Designing a minibinder against PtsN

The surface that the binder covered was a stretch of helices and loops, with exposed hydrophobic side chains set among histidines and charged residues. It belonged to PtsN, a PTS IIA-like nitrogen-regulatory protein from Sebaldella. Nothing was measured in a lab: every structure was predicted, and every effect was judged by computation.

The target sequence was: MKLNELFTEKNVELDMIAEYPEDIIRAGGNLLLKNGSVREGYIDEMLNSYEKIGAYMVISPGIAIPHARPDSSVIKSGISFIRLKNPVYFGHPENDPVTLVFSIAGTSGDNHIELIQSLSEILFDKNIVNSLYTVKNKEDFLKLLSEKEGK

The starting binder, of 90 residues, was: DDEEFIAELEKALKEIKKAAKEGKGSDDFLLIFLRIIYNFIIGYLYGEDDDDDDDDDDDEEEEEEREKLKKLAEKFKGQIKKIEEKRKKR

Predicted complex (target, then binder):
């Protein structure tokens, strides 16, 4: 219901080349910034979370969900997607390496939970996840989410 | 906002416990949802900059909210373990 409305081609990056998790987290946050969802401070908070806690945002094999507190740095709820060209090790003992990165920002705790619920529905669908690894362009990515949430 | 966040977490946990007890919803879906929420709470609790200065005169309310979040994190972790153990028996 909500993810396909939050995505445009501006907050999707396919086959991104990166060596370091911090660059990936910054890139995901920059997609949120360019989409008008966050101010730069939110990106700093996501990077601080990684520095202080480590790879806690790697929630399942190959998938990371960077995020930070909902505060004044969040202008509107948003999500961004990055698929990495080559998997990157974030430092998670069981779920590394990472290929799919969903960065999220909610204006309140309610909005974060709603985003998490919608993302869980996507990640539970094995056919959708497999397709995320193989979509060839941003238009097909958007169609994939639109078809899932249209049902 | 912190009070609203805590209330939504308590509501979500209650709904998840009810779904798990009644056999509603997939255990796999509940695990994904619980793990992401747990991860979000951990980032919320421990992801702030070191300049988070809490020598404010009125920091007892912040300590209570932080303690509530820590207890909630443990409850989510416990629910995750319950579902994981249930799956092993299958």
């Amino acid at each position: 219901m909500k993810l396909n409305e939050l995505f445009t081609e501006k907050n999707v990056e396919l086959d991104m080349i990166a060596e370091y998790p911090e660059d990936i987290i910054r890139a995901g946050g920059n997609l949120l910034l360019k989409n008008g969802s966050v101010r730069e401070g939110y990106i700093d908070e996501m990077l601080n979370s990684y520095e202080k806690i480590g790879a806690y945002m790697v929630i399942s094999p190959g998938i990371a969900i960077p995020h930070a507190r909902p505060d004044s740095s969040v202008i509107k709820s948003g999500i961004s997607f990055i698929r990495l060209k080559n998997p990157v090790y974030f430092g998670h003992p069981e779920n590394d390496p990472v290929t799919l990165v969903f960065s999220i920002a909610g204006t309140s705790g309610d909005n974060h939970i709603e985003l998490i619920q919608s993302l869980s529905e996507i990640l539970f669908d094995k056919n959708i996840v497999n397709s995320l690894y193989t979509v060839k362009n941003k238009e097909d990515f958007l169609k994939l989410l639109s078809e899932k949430e249209g049902k | 906002d912190d009070e609203e966040f805590i209330a939504e977490l308590e509501k979500a946990l209650k709904e998840i416990k009810k779904a798990a007890k009644e056999g509603k919803g997939s255990d796999d879906f509940l695990l994904i949802f619980l793990r992401i929420i747990y991860n979000f709470i951990i980032g919320y609790l421990y992801g702030e900059d070191d300049d988070d200065d809490d020598d404010d005169d009125d920091d007892e309310e912040e300590e209570e909210e932080r303690e509530k979040l820590k207890k909630l994190a443990e409850k989510f972790k416990g629910q995750i373990k319950k579902i994981e153990e249930k799956r092993k028996k299958r």

The binder's second helix made most of the contacts, running from the target's F124 past I116 and I59 to R69 and I53. Its first helix reached the target's G109 and D110. Each design was built on the best one so far and compared with it, and I'll call that one the reference.

Under G25R, predicted affinity for the target went up. The glycine, in a binder loop, had made no lasting contact, whereas arginine formed a salt bridge with the target's E121. That added charge pair probably explained the gain, and G25R entered the reference.

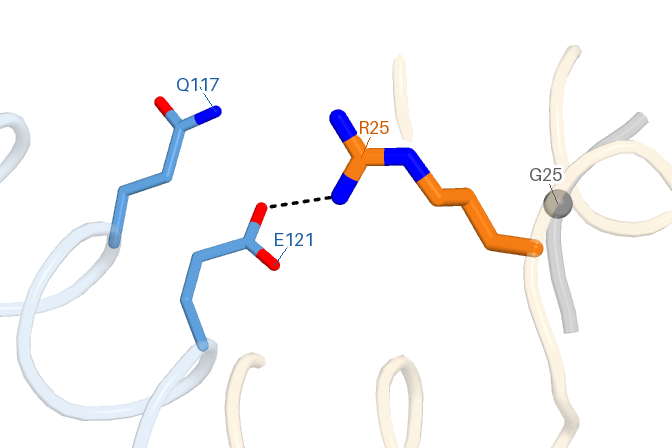
G25R near the target's Q117 and E121, with the old side chain in gray, the new one in orange and target residues in blue. Here and below, any dashes link polar atoms that lie close in one sampled model; the text counts only contacts that most of the models share.

With R35I, the binder's modelled hold on the target tightened. On the second helix, arginine had only grazed the target's I59, while isoleucine packed against it, plausibly a better match for a hydrophobic neighbour. Elsewhere, the binder's E8 gained a hydrogen bond to the target's H112, and its I42 left the target's I53. R35I was carried forward.

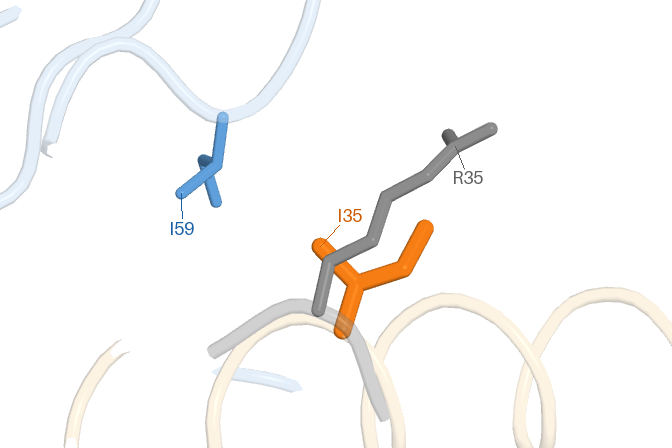
R35I beside the target's I59.

Against the target, the E8D/F29L variant was predicted to perform worse than the reference. On the first helix, the shorter aspartate lost glutamate's contacts with the target's N111, H112 and I113, yet kept a negative charge near D110. Leucine at 29 still met the target's S120, E121 and F124, though with a smaller side chain. Either replacement could have been responsible, and neither was kept.

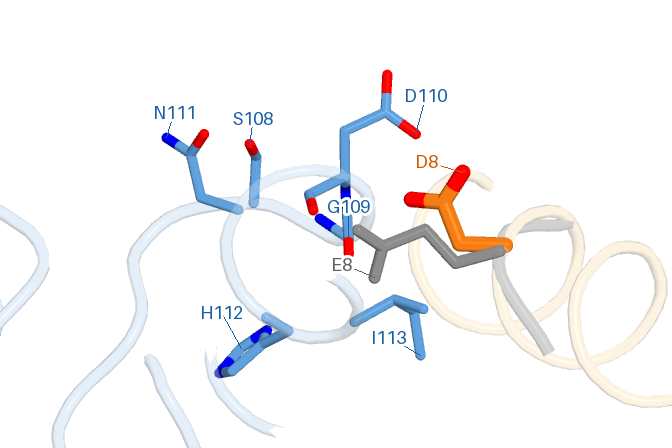
E8D with target residues S108 through I113.

I32Q/Y44P was worth a look, because it severely impaired predicted binding. Isoleucine had packed against the target's S120 and F124, and glutamine traded that for a hydrogen bond to the S120 backbone. Proline still touched the target's R69 and P70, but tyrosine's backbone hydrogen bond to R69 disappeared, as did the salt bridge from the binder's E48 to R69. Proline has no backbone NH and can distort a helix, so both replacements were plausible causes. The pair was dropped.

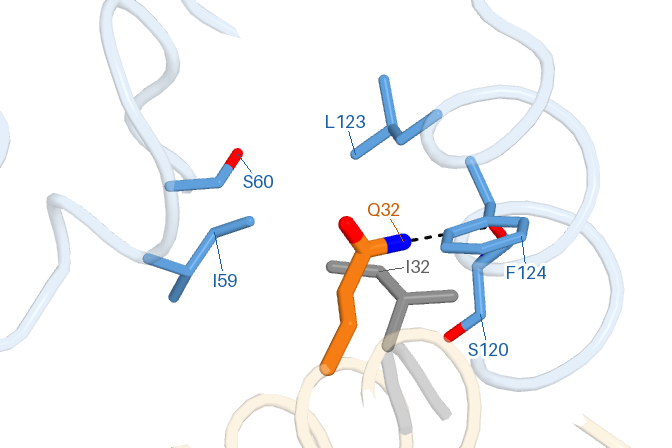
I32Q among the target's I59, S60, S120, L123 and F124.

Computational assessment of F29G placed it far below the reference. The phenylalanine ring had rested on the target's S120, E121 and F124, whereas glycine scarcely reached F124, and the binder's R25 also lost its salt bridge. Removing the ring probably emptied an important packing site, and glycine may have loosened the second helix too. F29 stayed.

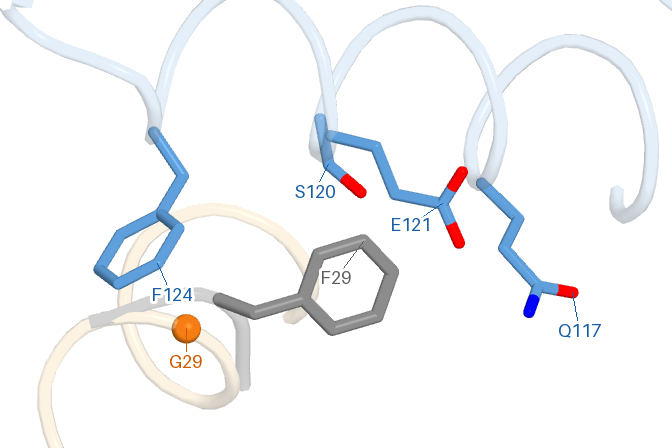
F29G facing the target's Q117, S120, E121 and F124.

Here's what I36D did to this binder: it sharply lowered predicted affinity. Isoleucine had sat among the target's I59, I65, I116 and L119. The variant could not be placed on the target with confidence, so its contacts were unknown. The likely problem was the cost of burying a charge in so hydrophobic a patch, and I36 was retained.

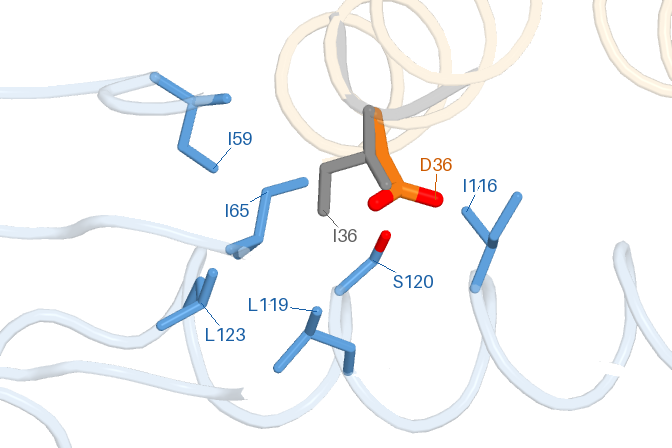
I36D laid onto the earlier design's pose, with the target's I59, I65, I116, L119, S120 and L123.

Under F5L/F40W, predicted affinity held steady. Leucine on the first helix gave up phenylalanine's contact with the target's H112. Tryptophan on the second kept the target's H67, H112 and I116, and exchanged I104 for P70. Gains and losses may have cancelled, or both may have been minor. The reference stood.

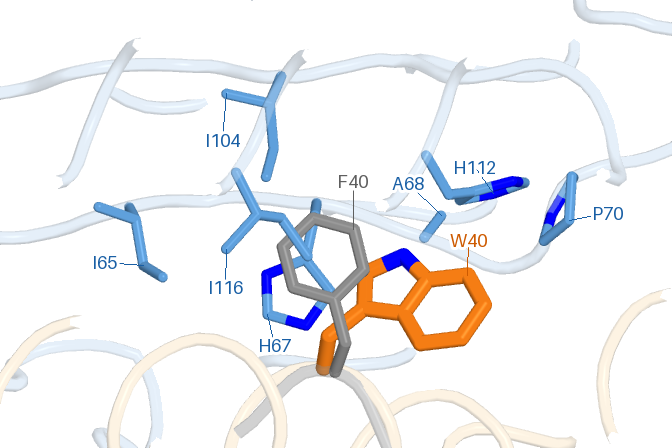
F40W among the target's I65, H67, A68, P70, I104, H112 and I116.

With F40S/K88A, the computed hold on the target tightened. Serine gave up the ring's packing against the target's I104, H112 and I116, but still touched H67 and made a hydrogen bond to H112. Position 88, on the third helix, had no stable target contact before or after. A small polar group may have suited the two histidines, although the effect of K88A was never separated out. Both replacements joined the reference.

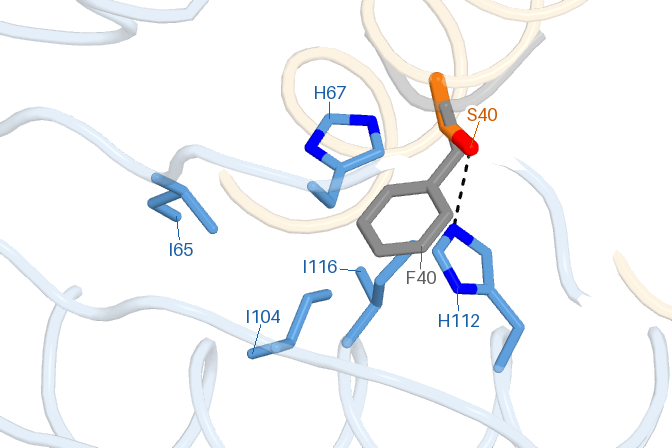
F40S among the target's I65, H67, I104, H112 and I116.

The R25H/S40Q variant fared worse than the reference in the prediction. Histidine, shorter than arginine and mostly uncharged, lost the salt bridge to the target's E121. Glutamine hydrogen-bonded to both H67 and H112 and touched I116, while the binder's I36 lost contact with the target's I59. The missing salt bridge fitted what G25R had shown, but glutamine could also have contributed. Neither was adopted.

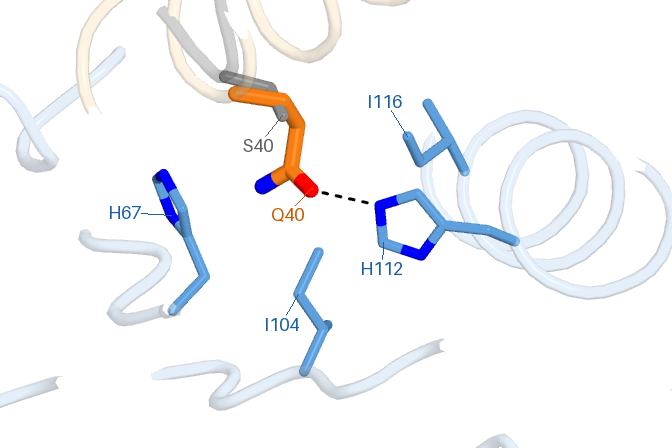
S40Q with the target's H67, I104, H112 and I116.

A7R was worth a look, because it didn't move predicted binding. Neither alanine nor arginine at this first-helix position held a contact with the target, so the new charge apparently had no partner. It was not carried forward.

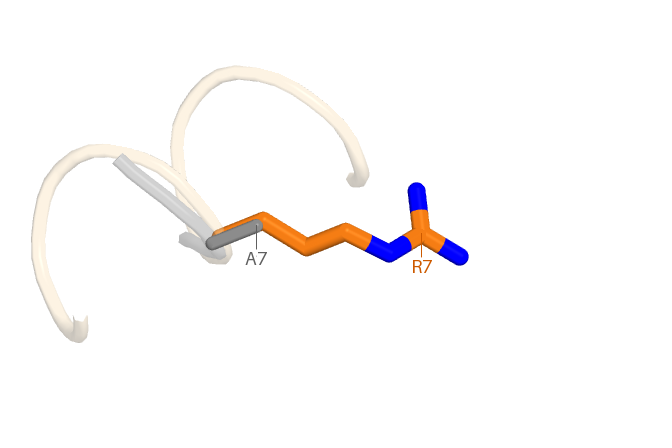
A7R, with no target residue close enough to be drawn.

Modelling of A7R/N39S placed it level with the reference. Arginine again found no partner. On the second helix, serine preserved asparagine's hydrogen bond to the backbone of the target's Y56 but lost its packing against I59, which suggested that this packing mattered little. The reference was unchanged.

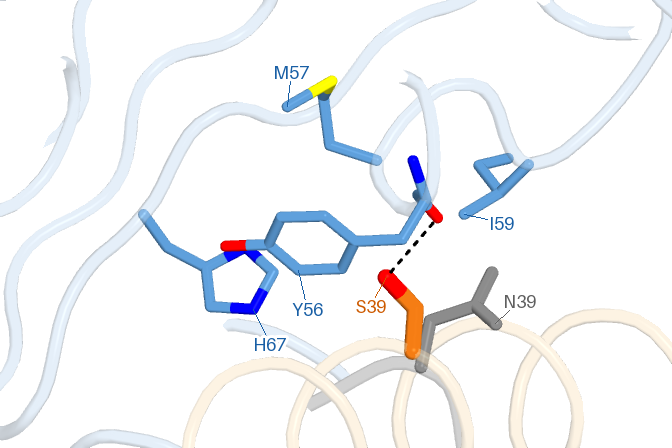
N39S near the target's Y56, M57, I59 and H67.

Here's what D50Q did: it left predicted affinity about where it was. This binder loop residue had formed a salt bridge with the target's K52 in the starting design, but that contact was absent from the reference, and glutamine made none either. There was apparently little to lose, and D50 remained.

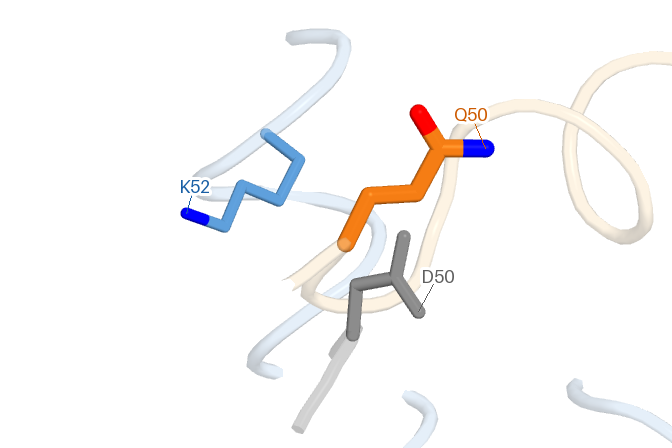
D50Q near the target's K52.

Under E4D/E8A, predicted affinity rose. At position 4, aspartate kept the hydrogen bond to the backbone of the target's G109 and lost the one to D110. At position 8, alanine still packed against both, but no longer put a negative charge beside D110. Relief of that repulsion was a reasonable explanation, consistent with the earlier E8D having kept the charge, though neither replacement was tried alone. Both went into the reference.

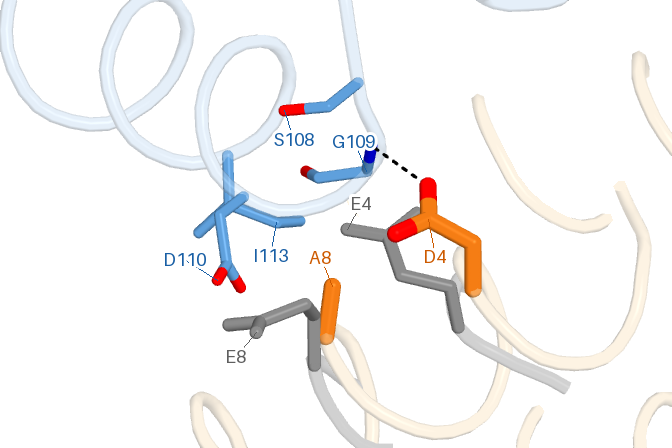
E8A and E4D with the target's S108, G109, D110 and I113.

With E3K, the modelled hold on the target was essentially unchanged. This reversed a charge at the start of the first helix, but neither side chain settled against the target, which probably explained the lack of effect. E3 stayed.

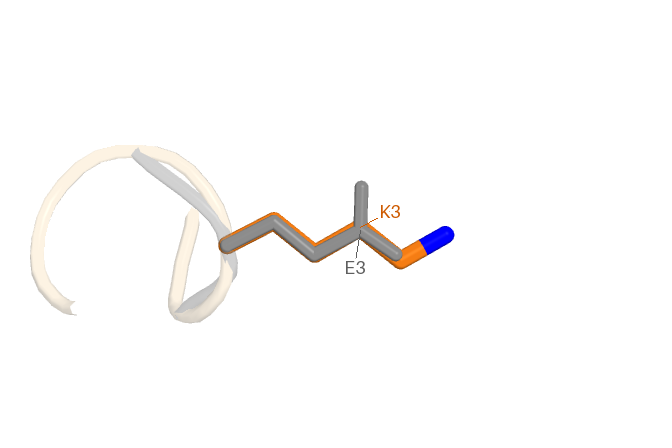
E3K, with no target residue near enough to be shown.

On its own, N39S was predicted to perform on par with the reference. Once more the hydrogen bond to the target's Y56 backbone survived and the I59 contact went, and the binder's S40 also slipped off the target's H67. A smaller hydrogen-bonding side chain seemed sufficient, but offered no advantage and was not kept.

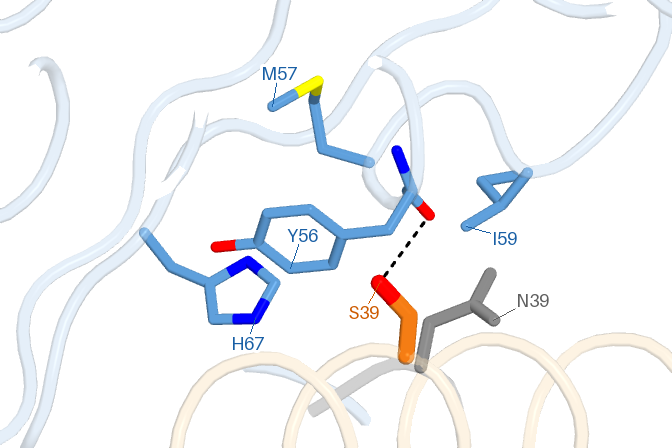
N39S alone, beside the target's Y56, M57, I59 and H67.

Y46F was worth a look, because it left computed binding much the same. At the end of the second helix, both rings packed against the target's I53, so the tyrosine hydroxyl appeared dispensable. The reference kept Y46.

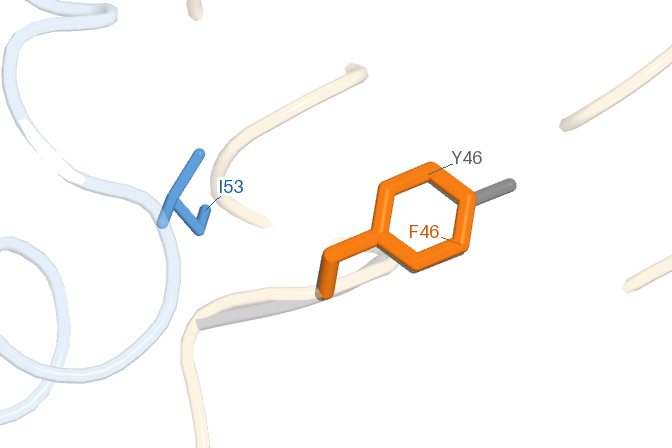
Y46F against the target's I53.

Assessment of F33T/Q79L put its predicted binding level with the reference. Phenylalanine had packed against the target's I113, I116, Q117 and S120, whereas threonine made a hydrogen bond to S120, and the binder's A12 picked up I113. Position 79, on the third helix, stayed clear of the target. The new contacts may have compensated, but they did not fully explain why losing so much packing cost so little. The pair was not adopted.

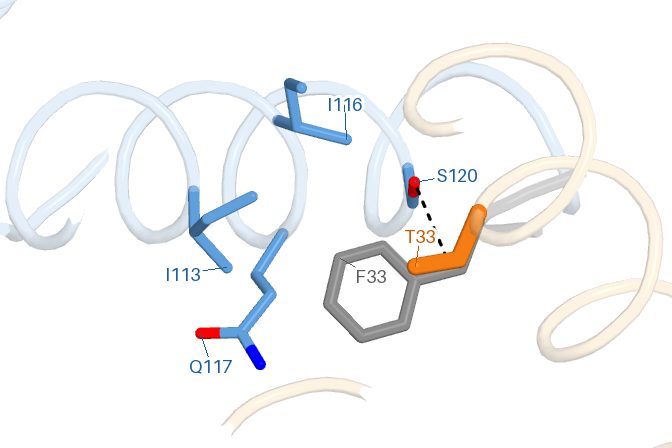
F33T facing the target's I113, I116, Q117 and S120.

The best design overall therefore carried E4D/E8A/G25R/R35I/F40S/K88A. It was predicted to bind far better than the start, with a confidently modelled interface.

Its sequence was: DDEDFIAALEKALKEIKKAAKEGKRSDDFLLIFLIIIYNSIIGYLYGEDDDDDDDDDDDEEEEEEREKLKKLAEKFKGQIKKIEEKRAKR

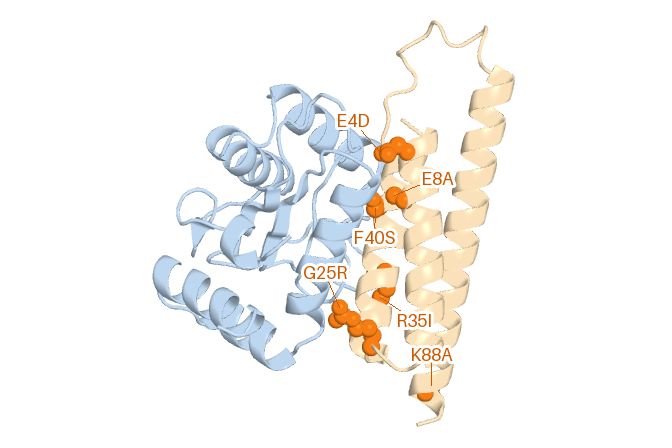
The final complex, with the target in pale blue, the binder in pale orange and the side chains that differ from the start as orange spheres.

So what did this target want? The predictions favored a hydrophobic face on the binder's second helix, with I36 in the patch formed by the target's I59, I65 and I116, I35 against I59, and the bulky F29 on S120, E121 and F124. They also favored an arginine at 25 to pair with the target's E121. On the evidence of paired replacements only, they leaned toward keeping I32 and Y44, a small polar residue at 40 by the target's histidines, and a small neutral one at 8 beside the target's D110.

Binder positions 3, 7, 33, 39, 46 and 50 tolerated the replacements tried. The things to avoid, by these predictions, were a negative charge at 36 and glycine at 29, and, less certainly, giving up the salt bridge at 25 or combining a polar residue at 32 with proline at 44.